Changing a nanobody against 4a-hydroxytetrahydrobiopterin dehydratase

The target is 4a-hydroxytetrahydrobiopterin dehydratase from the Bacteroidota/Chlorobiota group.

Target sequence: MDKLPEEEIKRLLTELPGWEYDGKSIKKIFSAKNYPAAMGFVTAIGGICQRKNHHPDFILMKFREIEVSFSTHSAGGITEKDIEIAKELENLPL

Starting nanobody, numbered sequentially along the chain: EVQLVESGGGLVQPGGSLRLSCAASGRNISRYSMGWFRQAPGKGRELVASIGRLGLLTYYPDSVEGRFTISRDNAKRMVYLQMNSLRAEDTAVYYCAAKSVYSSSKNYDYWGQGTQVTVSS

In silico complex, binder last:
Amino acid sequence: MDKLPEEEIKRLLTELPGWEYDGKSIKKIFSAKNYPAAMGFVTAIGGICQRKNHHPDFILMKFREIEVSFSTHSAGGITEKDIEIAKELENLPL
Amino acid sequence: EVQLVESGGGLVQPGGSLRLSCAASGRNISRYSMGWFRQAPGKGRELVASIGRLGLLTYYPDSVEGRFTISRDNAKRMVYLQMNSLRAEDTAVYYCAAKSVYSSSKNYDYWGQGTQVTVSS
């Protein structure tokens, strides 16, 4: 799995509102309606990532706010796996 | 709430440069994607630059690519638009806009009142 060039990452992210690129990873902050919904969302992320055998750099939960970060460490950057996970997360209900 | 105030507009000759500033107050803009739009008389608003909350993900339409540069300073709560090689067709009212990073919508939630840029001989 080869890392994506920066120009390709930026182009792909134009179709993923709220996803950001920080030079090393792609990230998004989600906001849930309340704390139980945030916990459910985190659990759903965990399930998707385990099924796809591709895990985030981190999931950071601050009450109702959930930040996720994805990169492909073995490729030294961002790969299509990271983009596909981001697309899957966008299909989750909040 | 986010309140946005643009400044830096004015009259400039073709080929000239201007730097627009957008000061944000109210909530911190670190949770917002920011954009600059323009609207010429009788036309709709057109996005001319956008920038993600981390400052690296930028977008420009072909009409301004290579001439305009958006940047942001979250600590100072400022967004900037550097406009170079200005042309008569760049004449418009320029608006700063903010969109929550929590939204999946392409619509911007908060808008400034605008600053006039006029490119004329």
């Amino acid at each position: 799995m080869d890392k994506l060039p920066e120009e390709e990452i930026k182009r792909l992210l134009t179709e993923l509102p709220g996803w950001e690129y920080d030079g090393k990873s792609i990230k998004k902050i989600f906001s849930a309606k309340n704390y139980p919904a945030a916990m459910g969302f985190v659990t759903a992320i965990g399930g998707i990532c385990q099924r796809k055998n591709h895990h985030p750099d981190f999931i950071l939960m601050k009450f109702r706010e959930i930040e996720v970060s994805f990169s492909t460490h073995s490729a030294g950057g961002i790969t299509e796996k990271d983009i596909e996970i981001a697309k899957e997360l966008e299909n989750l209900p909040l | 709430e986010v309140q946005l105030v643009e400044s830096g507009g004015g009259l400039v000759q073709p080929g000239g440069s201007l730097r627009l500033s957008c000061a944000a107050s109210g909530r911190n803009i670190s949770r917002y994607s920011m954009g600059w739009f323009r609207q010429a008389p009788g036309k709709g608003r057109e996005l001319v630059a956008s920038i993600g909350r981390l400052g690296l993900l930028t977008y420009y339409p072909d009409s301004v690519e290579g001439r305009f540069t958006i940047s942001r300073d979250n600590a100072k709560r400022m967004v900037y638009l550097q406009m170079n090689s200005l042309r008569a067709e760049d004449t418009a009212v320029y608006y700063c806009a903010a969109k929550s990073v929590y939204s999946s919508s392409k619509n911007y939630d908060y808008w400034g009142q605008g600053t006039q840029v006029t490119v004329s001989s």

Every structure and every effect on binding here is a computer prediction, not a measurement.

Variant 1. We begin with L57E/Y102V, putting an acid in the binder's CDR2 and removing a ring from CDR3. The starting design has no reliable placement on the target, so we cannot say what either old residue touches. The variant ranks worse. Its placement is also uncertain, leaving no contacts to explain the result.

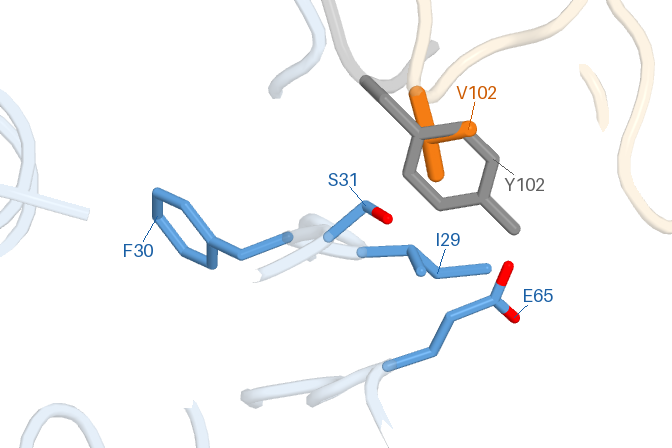
Y102V beside target I29, F30, S31 and E65, with the old side chain gray, the new one orange and target residues blue. Each close-up shows one of several predicted models, with close polar atoms joined by dashes; the text follows the consensus of the predictions, so the two can differ.

Variant 2. L57K gives the same leucine position, its partners still unknown, a positive charge. This scores below the start, which remains the running best. Again there is no trustworthy complex to inspect, though charge may simply suit this position poorly.

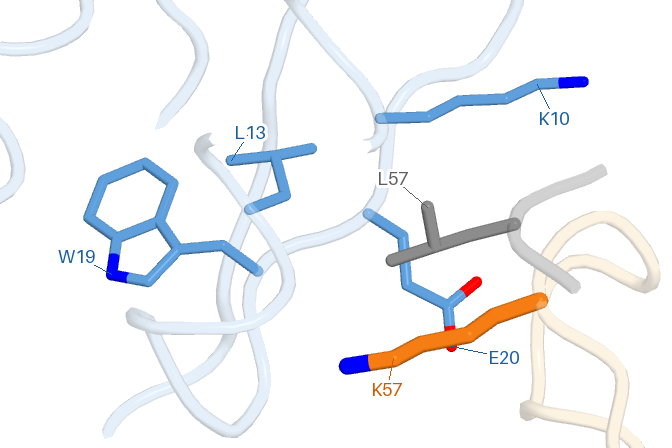
L57K with target K10, L13, W19 and E20.

Variant 3. K99R replaces a CDR3 lysine, also without known contacts, with arginine. The change is computed to be favorable and enters the running best. The nanobody now adopts a definite position, with R99 just grazing target P17. So faint a contact hardly explains the gain; perhaps arginine helps organize the loop.

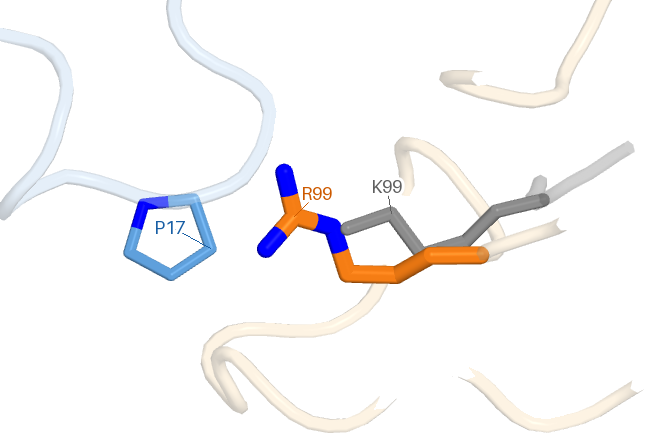
K99R near target P17.

Variant 4. Next comes L57F/Y102D. Binder L57 rests against target K10 and L13, while Y102 lies across target I29, F30, S31 and E65 and hydrogen-bonds to that glutamate. The pair ranks far worse, and the binder can no longer be placed reliably. Trading a broad ring for an acid beside E65 is a plausible cost, but this variant cannot separate the two changes.

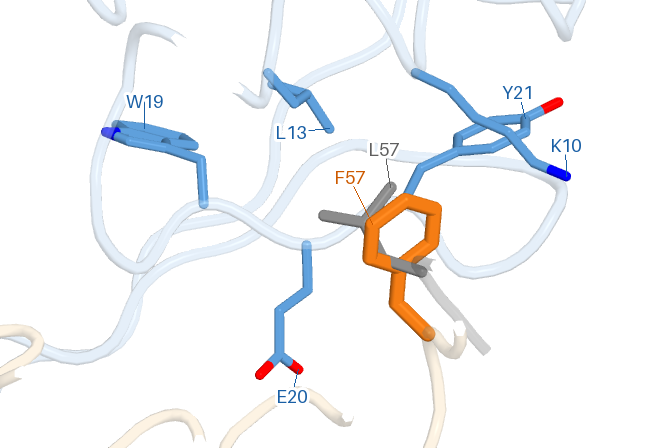
L57F with target K10, L13, W19, E20 and Y21.

Variant 5. In L56Y/S103E, we replace a leucine that contacts target D22 and a serine that has a backbone hydrogen bond with target K28. The modelled interface deteriorates. Y56 reaches target Y21, D22 and G23, but E103 finds no lasting partner. Binder Y59 loses target T14, Y102 loses target F30, S104 loses its hydrogen bond to target E90, and R31 comes near the like-charged target K62. These scattered effects suggest that the whole binder shifts.

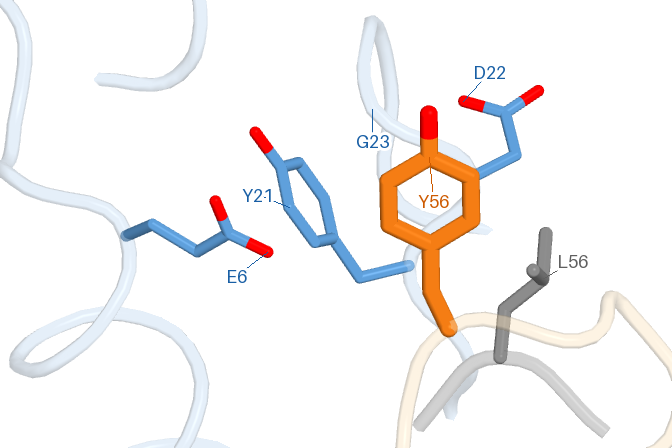
L56Y with target E6, Y21, D22 and G23.

Variant 6. Y102A/K106L removes the ring lying on the target's I29 to S31 strand, along with a lysine that touches target P17 and forms a salt bridge with target E15. The result scores far below the running best, with no dependable binding position. Alanine cannot cover the strand as tyrosine does, and leucine cannot pair with an acid; either loss could be responsible.

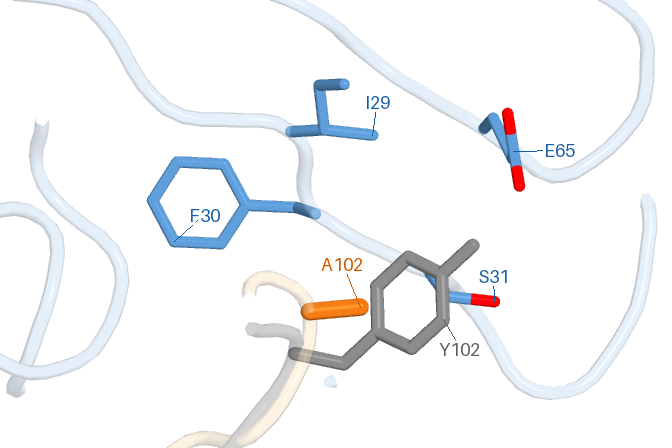
Y102A beside target I29, F30, S31 and E65.

Variant 7. R31Y/K106R alters CDR1's R31, which forms a salt bridge with target E65, and K106, the partner of target E15. The combination is computed to be strongly unfavorable, and the complex becomes uncertain. Since arginine keeps the charge at 106, the missing charge at 31 is a natural suspect, although arginine's different shape could matter too.

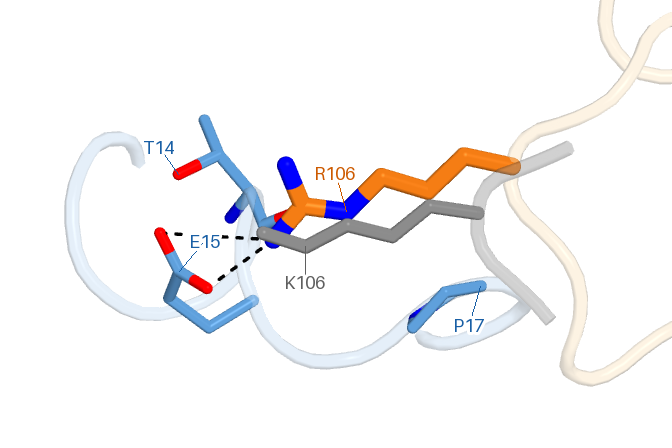
K106R with target T14, E15 and P17.

Variant 8. L57W puts the largest aromatic side chain where leucine meets K10 and L13 on a target helix. It ranks far worse, and no reliable arrangement emerges. Here the change stands alone, and one reasonable inference is that the fused rings are too bulky for the space.

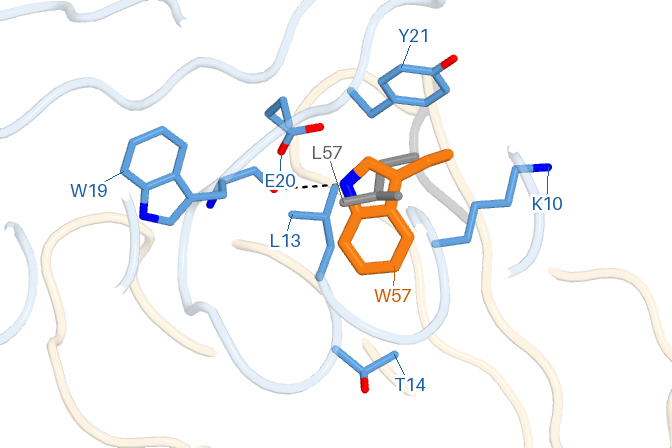
L57W with target K10, L13, T14, W19, E20 and Y21.

Variant 9. G52E adds an acidic side chain to a CDR2 glycine that only brushes target E20. The modelled interface deteriorates sharply, leaving the binder without a settled position. Glutamate may repel E20, crowd its neighbors or disturb a loop shape that depends on glycine.

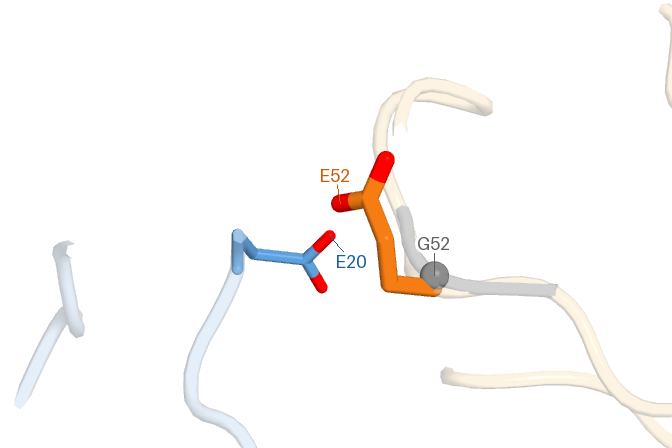
G52E near target E20.

Variant 10. With R99V/Y102Q, we change both the arginine at the edge of target P17 and the tyrosine covering target I29, F30, S31 and E65. The variant scores far below the running best and yields no trustworthy contacts. Glutamine can hydrogen-bond but lacks a flat ring, and valine may undo whatever R99 contributes. We still carry only K99R.

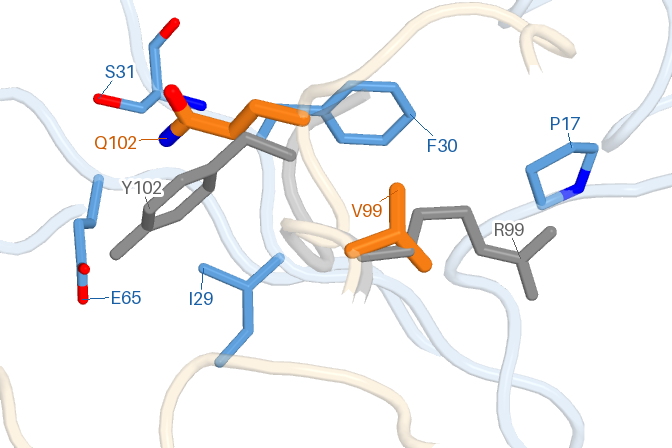
R99V/Y102Q with target P17, I29, F30, S31 and E65.

Variant 11. L56I/L57F changes neighboring leucines, the first against target D22 and the second against target K10 and L13. The modelled interface improves greatly, and both changes join the running best. F57 keeps the helix contacts and adds target E20 and Y21, while I56 only skims target Y21 and D22. Elsewhere, binder R99 settles against target P17, and R53 stops packing against target E20. The phenyl ring probably fills the space between helix and strand, though I56 may contribute. In hindsight, Y102D looks the likelier problem in variant 4.

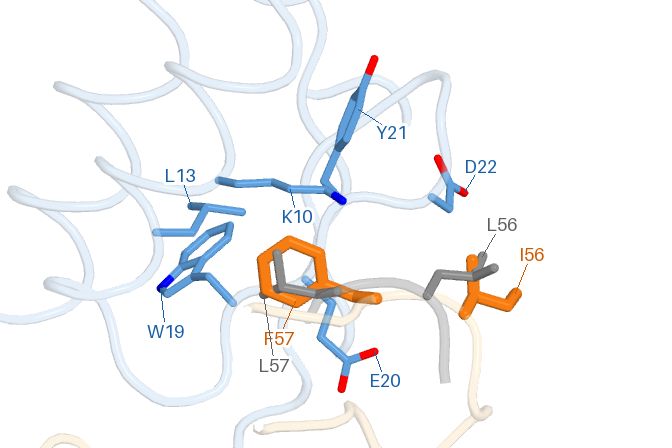
L56I/L57F with target K10, L13, W19, E20, Y21 and D22.

Variant 12. Y59L/S104R replaces a tyrosine resting on target T14 and a serine hydrogen-bonded to target E90. It ranks far better and becomes the running best. R104 forms a salt bridge with E90, lies against target E90 and L94, and hydrogen-bonds to the target backbone at L89, E90 and L92. Binder L59 contacts target K10, while K106 gives up target P17. Arginine's reach and hydrogen-bond donors seem well suited to the carbonyls at this helix end, although L59 may share the credit.

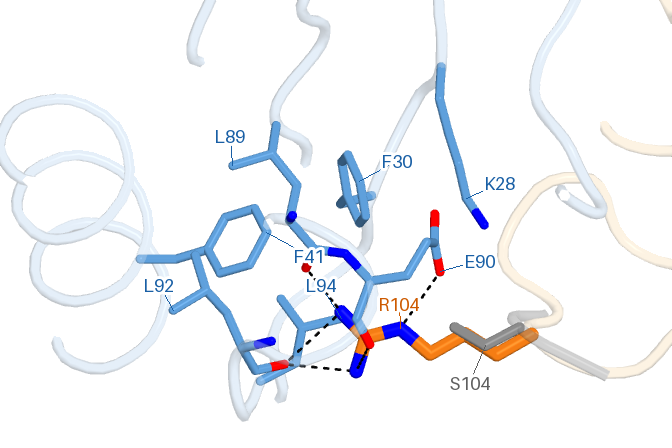
S104R with target K28, F30, F41, L89, E90, L92 and L94.

Variant 13. F57L/R104S restores two starting residues, replacing the ring that spans target K10, L13, E20 and Y21 and the arginine at the target's C-terminal end. This is computed to be highly unfavorable. L57 reaches only K10 and L13, and S104 keeps just a hydrogen bond to target E90. Binder T58 loses its backbone hydrogen bond to target K10, while R53 and L59 pick up packing with target E20 and T14, respectively. Because I56 and L59 remain, at least one of F57 and R104 evidently matters a great deal.

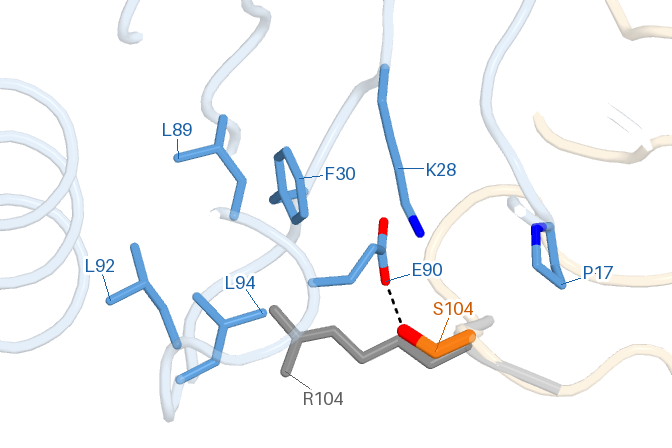
R104S with target P17, K28, F30, L89, E90, L92 and L94.

Variant 14. Y102L/S103M puts nonaromatic hydrophobic residues in place of the tyrosine on the target strands and the serine bonded to target K28. The pair scores far below the running best. L102 retains target I29 and S31 but loses F30 and E65, hydrogen bond included, and M103 makes only glancing contact with target P17 and K28. Hydrophobicity alone seems a poor substitute for the original shapes and hydrogen bonds.

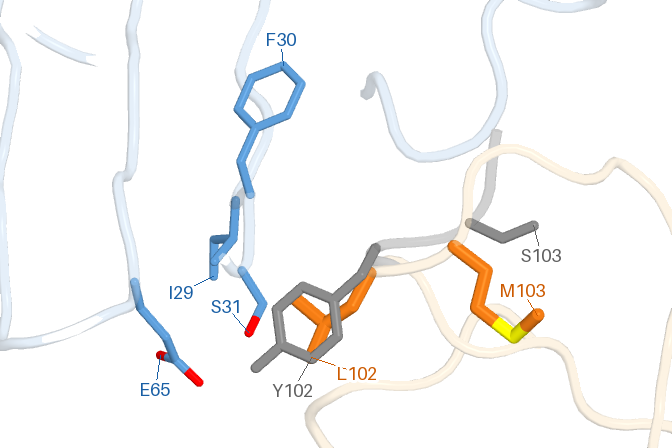
Y102L/S103M beside target I29, F30, S31 and E65.

Variant 15. R31E/F57I reverses the charge of an arginine that touches target I29 and pairs with target E65, and shrinks the residue spanning target K10, L13, E20 and Y21. It ranks far worse, with no convincing placement. Repulsion from E65 and the shorter reach of isoleucine are both possible causes.

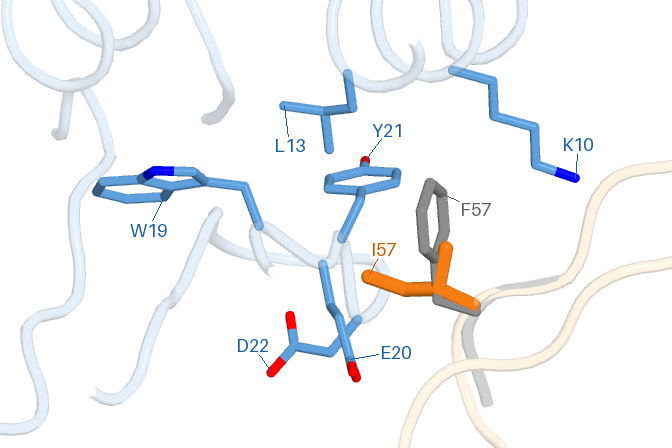
F57I with target K10, L13, W19, E20, Y21 and D22.

Variant 16. F57Y adds a hydroxyl to the ring lying against target K10, L13, E20 and Y21. The variant scores about level with the running best, so F57 stays. Y57 touches the same residues, while binder R104 loses its contact with target L94. The six-membered ring appears to do the work, with the hydroxyl merely tolerated.

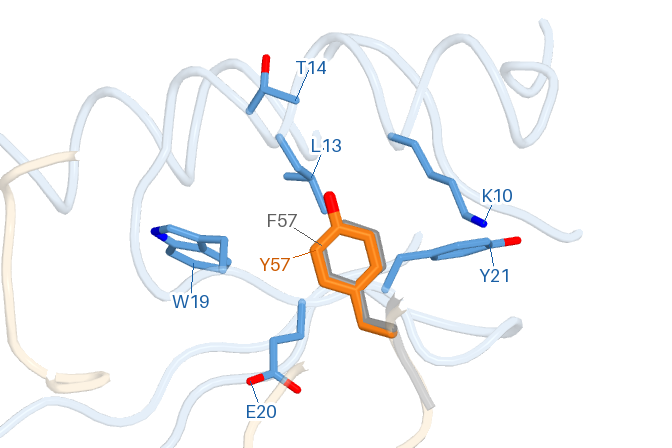
F57Y with target K10, L13, T14, W19, E20 and Y21.

The overall best is variant 12, carrying L56I/L57F/Y59L/K99R/S104R. It ranks far better than the start, and its interface is predicted with confidence.

Final sequence: EVQLVESGGGLVQPGGSLRLSCAASGRNISRYSMGWFRQAPGKGRELVASIGRLGIFTLYPDSVEGRFTISRDNAKRMVYLQMNSLRAEDTAVYYCAARSVYSRSKNYDYWGQGTQVTVSS

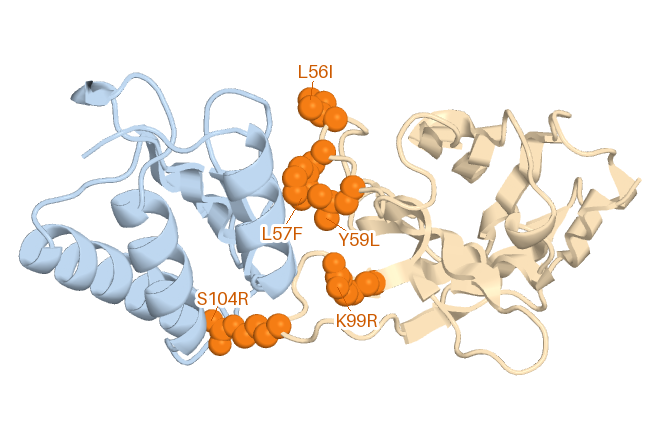
The whole final complex, with the target pale blue, the binder pale orange and side chains that differ from the start as orange spheres.

So what does this target want from a binder? In CDR2, the predictions favor phenylalanine or tyrosine at 57, bridging target K10 and L13 to E20 and Y21. Around it, binder I56 meets target D22, T58 and L59 engage target K10, and R53 pairs with target E67, although their individual contributions are untested.

In CDR3, the predictions favor arginine at 99, tyrosine at 102 to cover the target strands and hydrogen-bond to E65, serine at 103 beside target K28, and arginine at 104 to reach target E90 and the nearby backbone. Binder R31 and K106 add positive charges opposite target E65 and E15. Of these preferences, only R99 rests on an isolated change; the others are inferred from pairs.

The predictions argue against lysine or tryptophan at binder position 57 and glutamate at 52. Less directly, they disfavor acids at 31, 57, 102 and 103, and removal of the ring at 102. Overall, they favor single aromatic rings on the target's packing surfaces, surrounded by basic side chains that reach its glutamates.